Mutating a minibinder against Cyp7

The target is the cyclophilin-type domain of the peptidylprolyl isomerase Cyp7 from Schizosaccharomyces pombe.

Target sequence: ATGTVILKTTRGDIQIELWCKEVPKACRNFIQLCLEGYYDGTIVHRVVPEFLIQGGDPTGTGMGGESIYGEPFAVETHPRLRFIRRGLVGMACTENEGNNSQFFITLGPTPEWNGKQTLFGRVVGDTIYNVVRISELELDANQRPVFPPKIISTEV

Starting binder: MSEIIKKIEEAAKKANLSEIQKEIIKELIEKLKEAGVKTPEEAVKVINKYQEEAYKKFAKNKAFKYLDLYFLFGGLRDFVEALKENN

The two are predicted to dock like this:
């Protein structure tokens, strides 16, 4: 782990430690998007109780987002990084479409995603409780928070 | 082809959809045409059925793609609901 990002949100800070040596392409993408202010004003647009929260789409629709590379980039995995607990941070992508900007944070183990989704970081310290509180927000019929949390700014 | 279906097709072309998402929407549009959908309410019923199926597949397989489909169909339903307010 060689990097730290803080997502400053309307529901509290979320501090993420990144595995830059193990997953360099995904970590570079995430860090650079943060430095560019790409995530500023984006929301947590999806919460699947007990499973994940998801954000990082400037359109807020779940269909947007771009990588720093100008095109989607391939799933990036490392054998020692597995979805074994809550608070793990991965790139959200549909199989065979590649990664762009959307990311998720797990709310529990998701071993079904080992080797299939990029796992590049973890939530550290007591900031995990801000993730849990977001996961408990009131949701509409599409699993979107009725009042979505917003990323105000990011710190690298 | 009904006005609702045309509007859905136009929105899909303008959206930044992946190739897989484009194919799934194309299949849905064909189902809307087969069902003779003419109103937003009829379209919503078909979309809701597809959304339910996506969640059932997610519950069975835990594959991320079915979660993405659930959200895609939800967004499409919201788009169609908005058409009622513009007309």
């Amino acid at each position: 782990a060689t990097g730290t990002v803080i997502l400053k949100t309307t529901r509290g800070d979320i501090q993420i430690e990144l595995w830059c040596k193990e997953v360099p392409k995904a970590c570079r993408n995430f860090i650079q998007l943060c430095l560019e202010g790409y995530y500023d004003g984006t929301i947590v647009h999806r919460v699947v109780p007990e499973f994940l929260i998801q954000g990082g789409d400037p359109t807020g629709t779940g269909m947007g987002g771009e990588s720093i590379y100008g095109e989607p980039f391939a799933v990036e995995t490392h054998p020692r990084l597995r979805f074994i607990r809550r608070g793990l941070v991965g790139m959200a992508c549909t199989e065979n479409e590649g990664n762009n900007s959307q990311f998720f944070i797990t709310l529990g183990p998701t071993p079904e995603w080992n080797g299939k989704q990029t796992l590049f970081g973890r939530v550290v310290g007591d900031t995990i409780y801000n993730v849990v509180r977001i996961s408990e927000l009131e949701l509409d019929a599409n699993q979107r928070p009725v009042f979505p949390p917003k990323i105000i700014s990011t710190e690298v | 082809m009904s006005e609702i279906i045309k509007k859905i097709e136009e929105a899909a072309k303008k959206a930044n959809l992946s190739e897989i998402q484009k194919e799934i929407i194309k299949e849905l549009i064909e189902k809307l045409k087969e069902a003779g959908v003419k109103t937003p309410e009829e379209a919503v019923k078909v979309i809701n059925k597809y959304q339910e199926e996506a969640y059932k597949k997610f519950a069975k397989n835990k594959a991320f793609k079915y979660l993405d489909l659930y959200f895609l169909f939800g967004g499409l339903r919201d788009f169609v609901e908005a058409l009622k307010e513009n007309n």

All structures here, and all judgements of whether a mutation strengthens, weakens or preserves binding, are computed rather than measured.

Round 1. Should I expect the binder mutations L17W, F71W and R77T to leave binding intact, or change it?

Prediction: Change it, for the worse. In the parent sequence, meaning the best design so far, loop residue L17 rests on target M63, while F71 in helix 4 lies against target H45, R46, T61 and G62. R77 hardly makes contact. The tryptophans may be too bulky, but the variant cannot be placed reliably and is dropped.

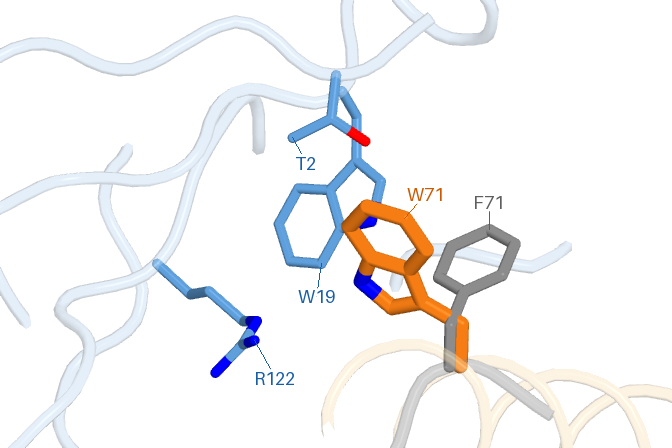
F71W, with the old binder overlaid on the new pose, the old side chain gray, the new orange, and target T2, W19 and R122 blue. Here and below, any dashes link polar atoms that lie close in one sampled model; only those that persist from model to model count as bonds in the text.

Round 2. Which category fits N16F, D68H and F71Y: affinity-enhancing, affinity-reducing or affinity-neutral?

Prediction: Affinity-reducing. The binder's D68, in helix 4, forms a salt bridge with target R46 and hydrogen bonds with target T94. Losing that negative charge could matter, though no dependable complex emerges to show it. The parent sequence stays.

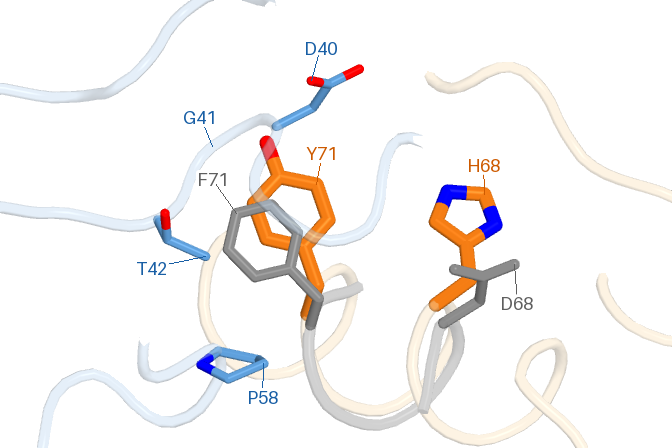
F71Y and D68H, old binder overlaid on the new pose, with target D40, T42 and P58.

Round 3. Would you classify the F64N, D68E variant as affinity-enhancing, affinity-reducing or neutral?

Prediction: Affinity-reducing. F64, in binder helix 4, fills a largely hydrophobic pocket made by target L52, A92, C93, F104, W113 and Q117. A small, polar asparagine probably fills it poorly. The variant's position is uncertain, and neither mutation is kept.

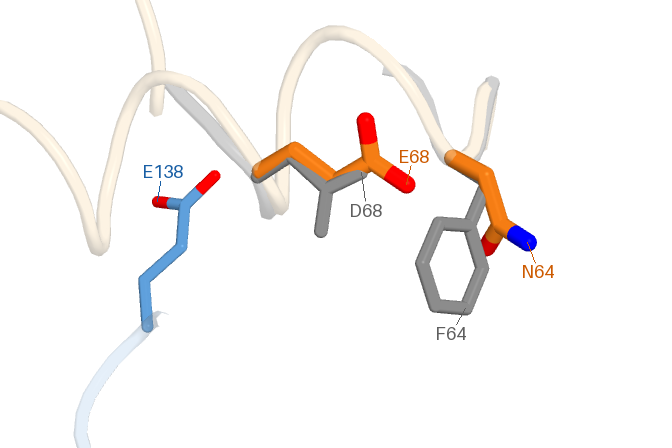
F64N and D68E, old binder overlaid on the new pose, with target E138.

Round 4. Should I expect N16I, F58H and Y70S to preserve binding, or change it?

Prediction: Change it, for the worse. The mutations replace binder F58, which leans on target F51, and binder Y70, which meets target A141, N142 and Q143. No convincing binding mode remains to reveal which loss matters, and the parent sequence stands.

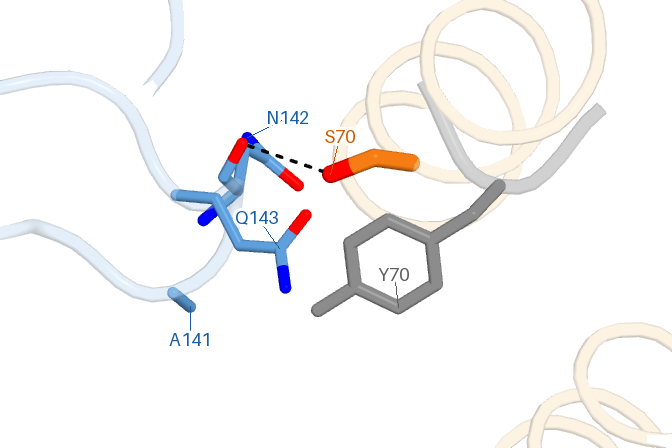
Y70S with target A141, N142 and Q143.

Round 5. Is Y70S with D78N affinity-enhancing, affinity-reducing or affinity-neutral?

Prediction: Affinity-enhancing. Both helix 4 positions give up hydrogen bonds, 70 to the backbone of target A141 and 78 to target N142. Meanwhile binder F58 gains contact with target W113, and binder F71 with target N142. Perhaps the smaller serine lets the binder settle differently. Both mutations enter the parent sequence, and the result suggests that round 4 suffered from its other mutations.

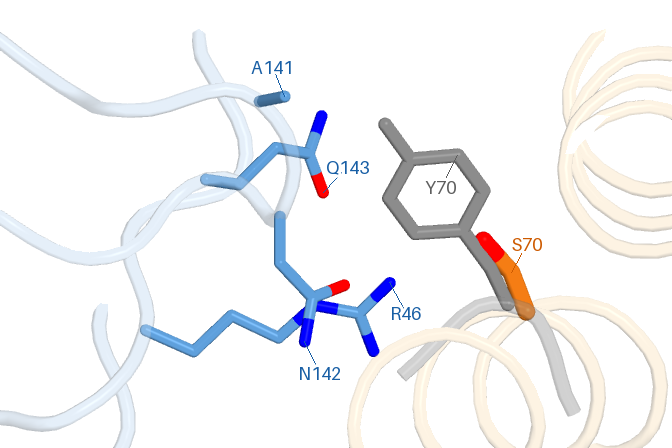
Y70S with target R46, A141, N142 and Q143.

Round 6. Is the L17I, Q21R, Y55L variant affinity-enhancing, affinity-reducing or neutral toward the target?

Prediction: Affinity-enhancing. Q21, in binder helix 2, has no lasting partner, whereas the longer, positive arginine forms a salt bridge with target E97 and a hydrogen bond to the backbone of target M63. Binder I17 also sits against that methionine. These gains plausibly outweigh losing binder Y55's contact with target V48 and a hydrogen bond from binder D68 to target T94. All three mutations carry forward.

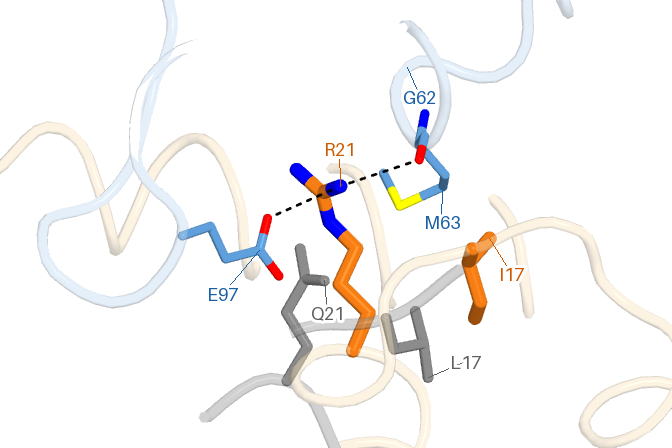
Q21R and L17I with target G62, M63 and E97.

Round 7. Should I expect I20H, F64L and R77N to leave binding intact, or alter it?

Prediction: Alter it, much for the worse. Binder I20 lies against target N96 and E97, and binder F64 occupies the hydrophobic pocket. Leucine is also hydrophobic but may lack the broad ring that pocket favors. Without a trustworthy complex the cause stays open, and the variant is discarded.

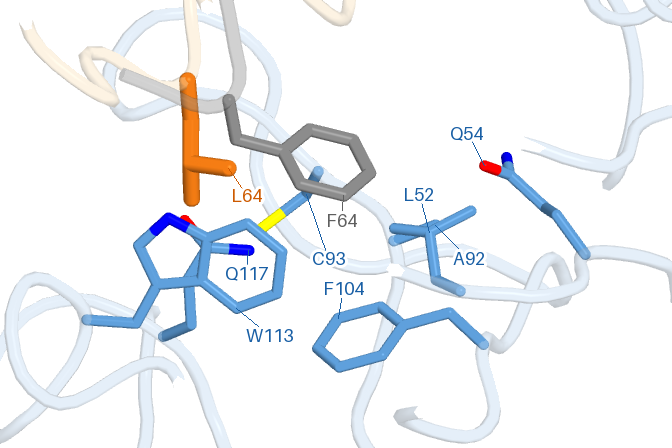
F64L with target L52, F104 and W113.

Round 8. How would you categorise N61K, L67I and F71L: affinity-enhancing, affinity-reducing or affinity-neutral?

Prediction: Roughly affinity-neutral. In helix 4, I67 keeps the backbone hydrogen bond to target R46 and reaches target L52 and W113, while the smaller L71 retains only target H45 and R46. Binder K61 finds no steady partner. Packing gained may offset packing lost, and the parent sequence is unchanged.

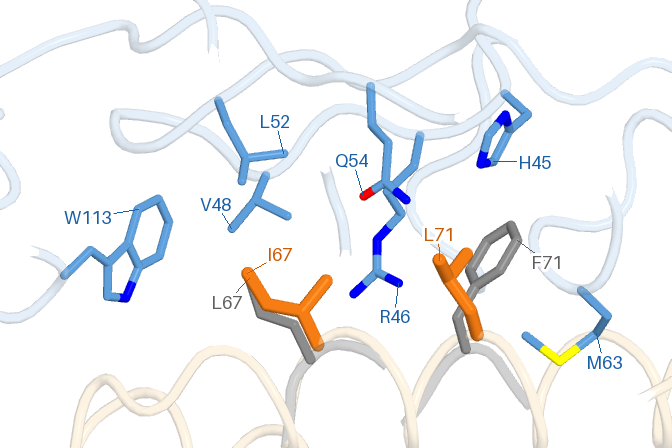
F71L and L67I with target H45, R46, L52 and W113.

Round 9. Would you class the I20M, F71R, G74S variant as affinity-enhancing, affinity-reducing or neutral?

Prediction: Strongly affinity-reducing. Arginine at binder position 71 would bring a positive charge beside target R46, and serine adds bulk where binder G74 grazes target N142. Repulsion or crowding is plausible, although the complex is too uncertain to confirm either. Nothing is kept.

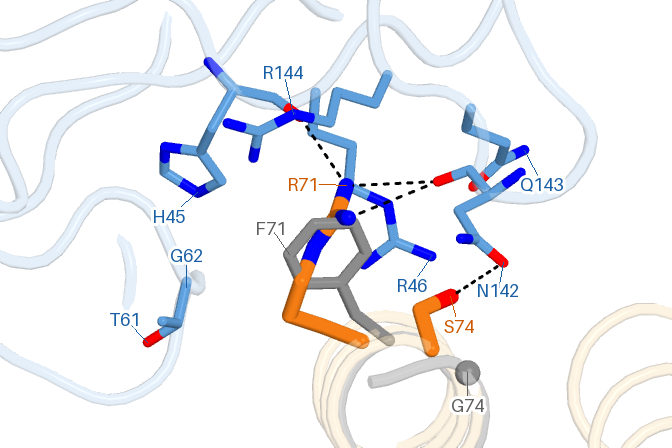
F71R and G74S with target H45, R46 and N142.

Round 10. Should I expect I17D, K65Y and L67W to leave binding intact, or change it?

Prediction: Change it, greatly for the worse. Aspartate puts a charge where binder I17 touches the hydrophobic target M63. Large rings replace binder K65, beside target T94, and binder L67, beside target R46 and V48. Any of these could spoil the fit. No reliable placement results, and the parent sequence remains.

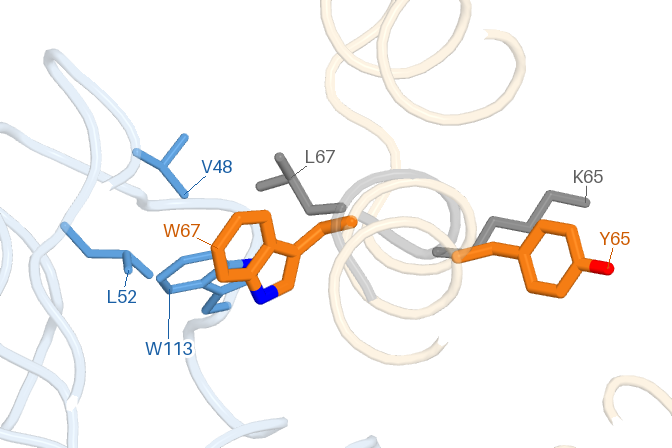
L67W and K65Y, old binder overlaid on the new pose, with target V48, L52 and W113.

Round 11. Are F58V, F64L and F71Q together affinity-enhancing, affinity-reducing or affinity-neutral?

Prediction: Sharply affinity-reducing. The binder loses aromatic rings against target F51, inside the pocket and beside target H45. That probably removes too much packing at once. The variant finds no clear seat and is set aside.

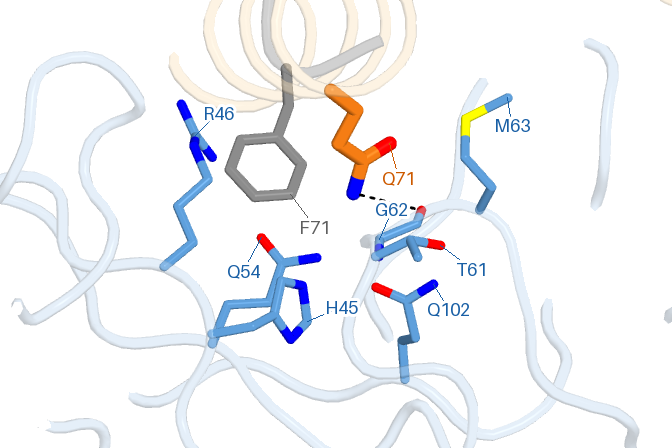
F71Q with target H45, R46, G62 and M63.

Round 12. Would you classify the F64Y, D68E variant as affinity-enhancing, affinity-reducing or neutral?

Prediction: About neutral. Tyrosine preserves most pocket contacts, trading target L52 for C93. The longer binder E68 forms a salt bridge with target R46, which D68 no longer makes in the parent sequence. Neither mutation is adopted, but tolerance of D68E here points to F64N as the likelier problem in round 3.

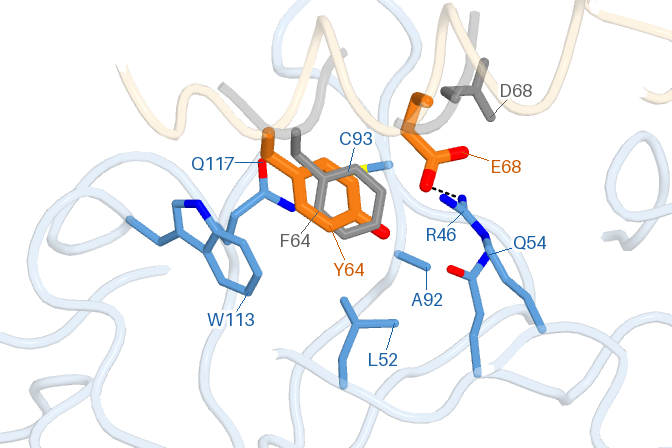
F64Y and D68E with target R46, L52, C93 and W113.

Round 13. Should I expect K62Q, D68H and F71Q to preserve binding, or change it?

Prediction: Probably change it, for the worse. Binder Q62 keeps the loop's contacts, binder H68 hydrogen-bonds to target E97, and binder Q71 exchanges some packing for hydrogen bonds to target H45, Q54, G62 and Q102. However, binder S18 and Q51 lose their hydrogen bonds to target E97 and N142, respectively. The contacts do not clearly explain the outcome, and the parent sequence stays.

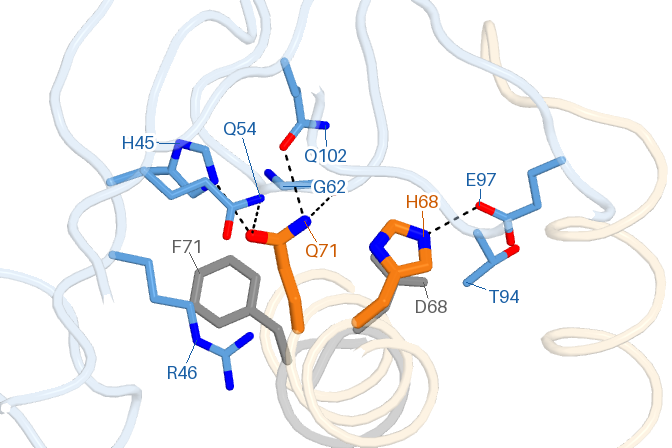
F71Q and D68H with target H45, Q54, E97 and Q102.

Round 14. Which category fits R21K with S70Y: affinity-enhancing, affinity-reducing or affinity-neutral?

Prediction: Strongly affinity-reducing. Lysine keeps the charge but lacks arginine's branched tip, which may be needed to engage target E97 and M63 together. Tyrosine restores bulk where binder S70 now hydrogen-bonds to target R46. Either could be responsible, and no credible complex separates them. Both are dropped.

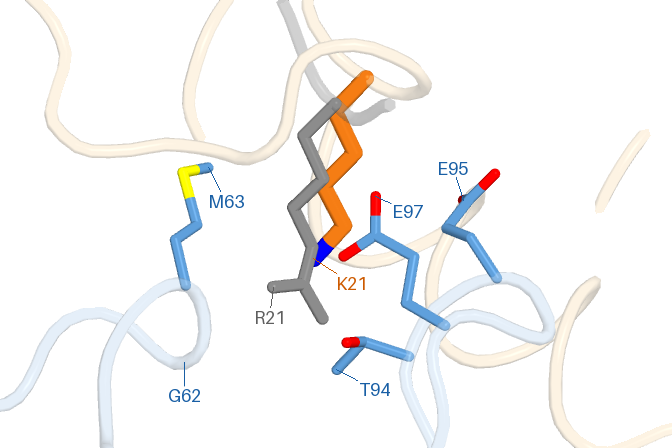
R21K with target G62, M63 and E97.

Round 15. Is the R21Y, F64K, F71H variant affinity-enhancing, affinity-reducing or neutral?

Prediction: Severely affinity-reducing. The binder gives up R21's salt bridge to target E97, and its K64 would have to bury a charge in the hydrophobic pocket. Both seem costly, though the bound arrangement is unresolved. The parent sequence is retained.

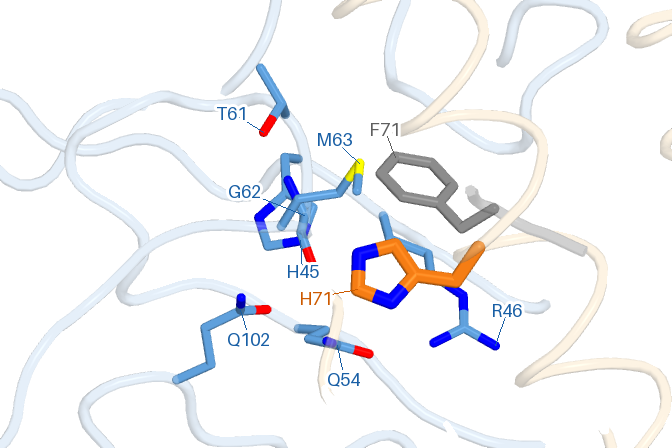
F71H with target H45, R46 and M63.

Round 16. Should I expect I17W and R21Y to leave binding intact, or change it?

Prediction: Change it, for the worse. Binder W17 lies on target M63 and hydrogen-bonds to its backbone, but binder Y21 merely brushes target T94. The salt bridge to target E97 disappears, as do that residue's contacts with binder S18 and I20. New contacts from binder A15 and E19 apparently cannot compensate, and the variant is dropped.

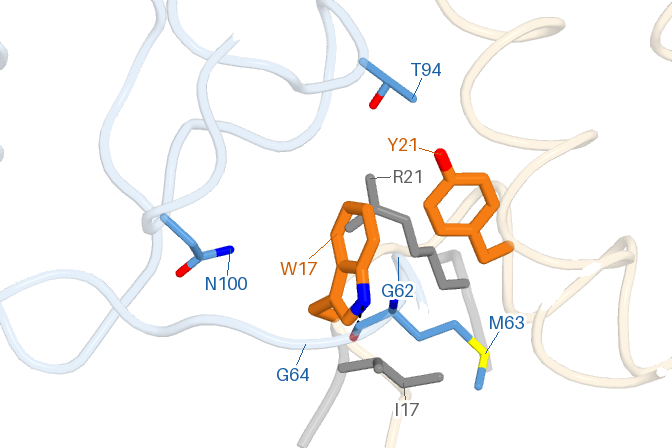
I17W and R21Y, old binder overlaid on the new pose, with target M63 and T94.

Round 17. How would you categorise F64S, D68Q and F71T: affinity-enhancing, affinity-reducing or affinity-neutral?

Prediction: Heavily affinity-reducing. Small polar side chains replace the helix 4 rings that fill the pocket and cover target H45 and R46, probably leaving both sites underfilled. The binder cannot be positioned with confidence, and nothing carries forward.

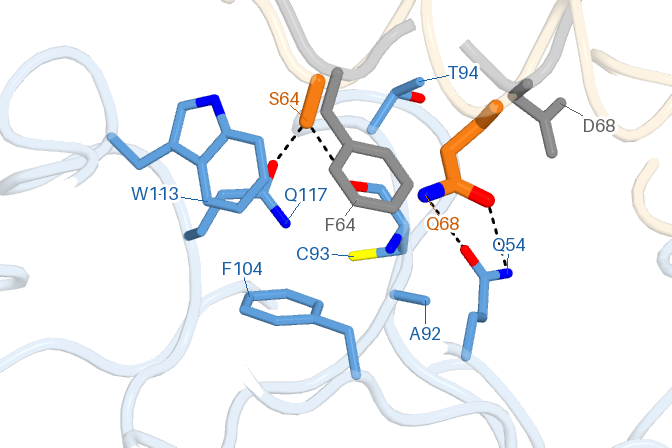
F64S and D68Q with target T94, F104 and W113.

Round 18. Would you classify the I20R, K65Q, F71E variant as affinity-enhancing, affinity-reducing or neutral?

Prediction: Affinity-enhancing. Where binder F71 offers only packing, glutamate forms a salt bridge with target R46 and a hydrogen bond to target H45, while still touching target G62 and M63. Binder G74 and R77 gain hydrogen bonds to target N142. Binder R20 keeps contact with target N96 but not E97, and binder Q65 only skims target T94. Charge pairing at 71 is a likely contributor, though it is not tested alone. All three mutations are kept.

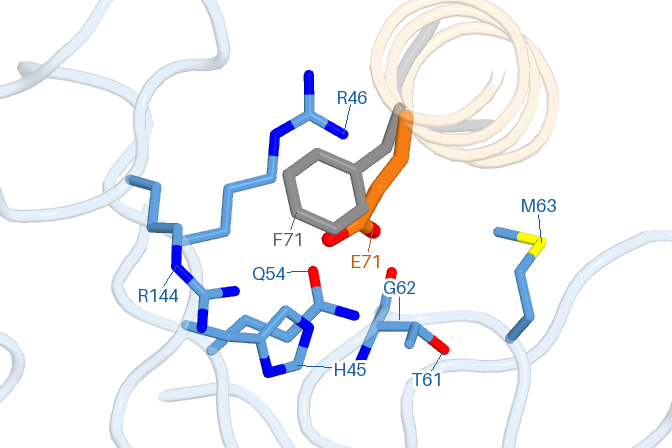
F71E with target H45, R46, G62 and M63.

The best design combines rounds 5, 6 and 18, carrying L17I, I20R, Q21R, Y55L, K65Q, Y70S, F71E and D78N. It is predicted to bind far better than the start, with moderate confidence in the modelled interface.

Final binder: MSEIIKKIEEAAKKANISERRKEIIKELIEKLKEAGVKTPEEAVKVINKYQEEALKKFAKNKAFQYLDLSELFGGLRNFVEALKENN

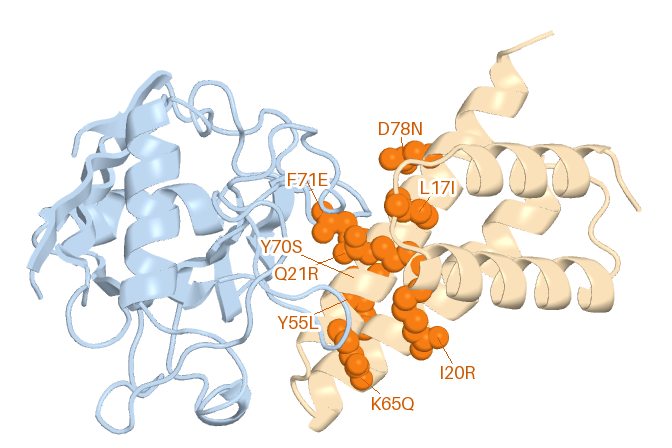
The final complex, with the target pale blue, the binder pale orange and side chains that differ from the start as orange spheres.

What does this target want from a binder?

The predictions favor an aromatic ring, phenylalanine or tyrosine, at binder position 64, in the pocket around target F104 and W113. Around it they favor leucine or isoleucine at 67 against target V48, and phenylalanine at 58 against target F51. At 71, the best design pairs glutamate with target R46 and H45, although phenylalanine and leucine are also accommodated. Serine at 70 adds a hydrogen bond to that same arginine. Outside helix 4, they favor arginine at 21 to link target E97 and M63, with isoleucine at 17 resting on the methionine.

They disfavor variants with a nonaromatic residue at 64, arginine or rings larger than phenylalanine's at 71, tryptophan at 67, aspartate or tryptophan at 17, or lysine or tyrosine at 21. Because every round changes several residues, each of these preferences is an inference from combinations.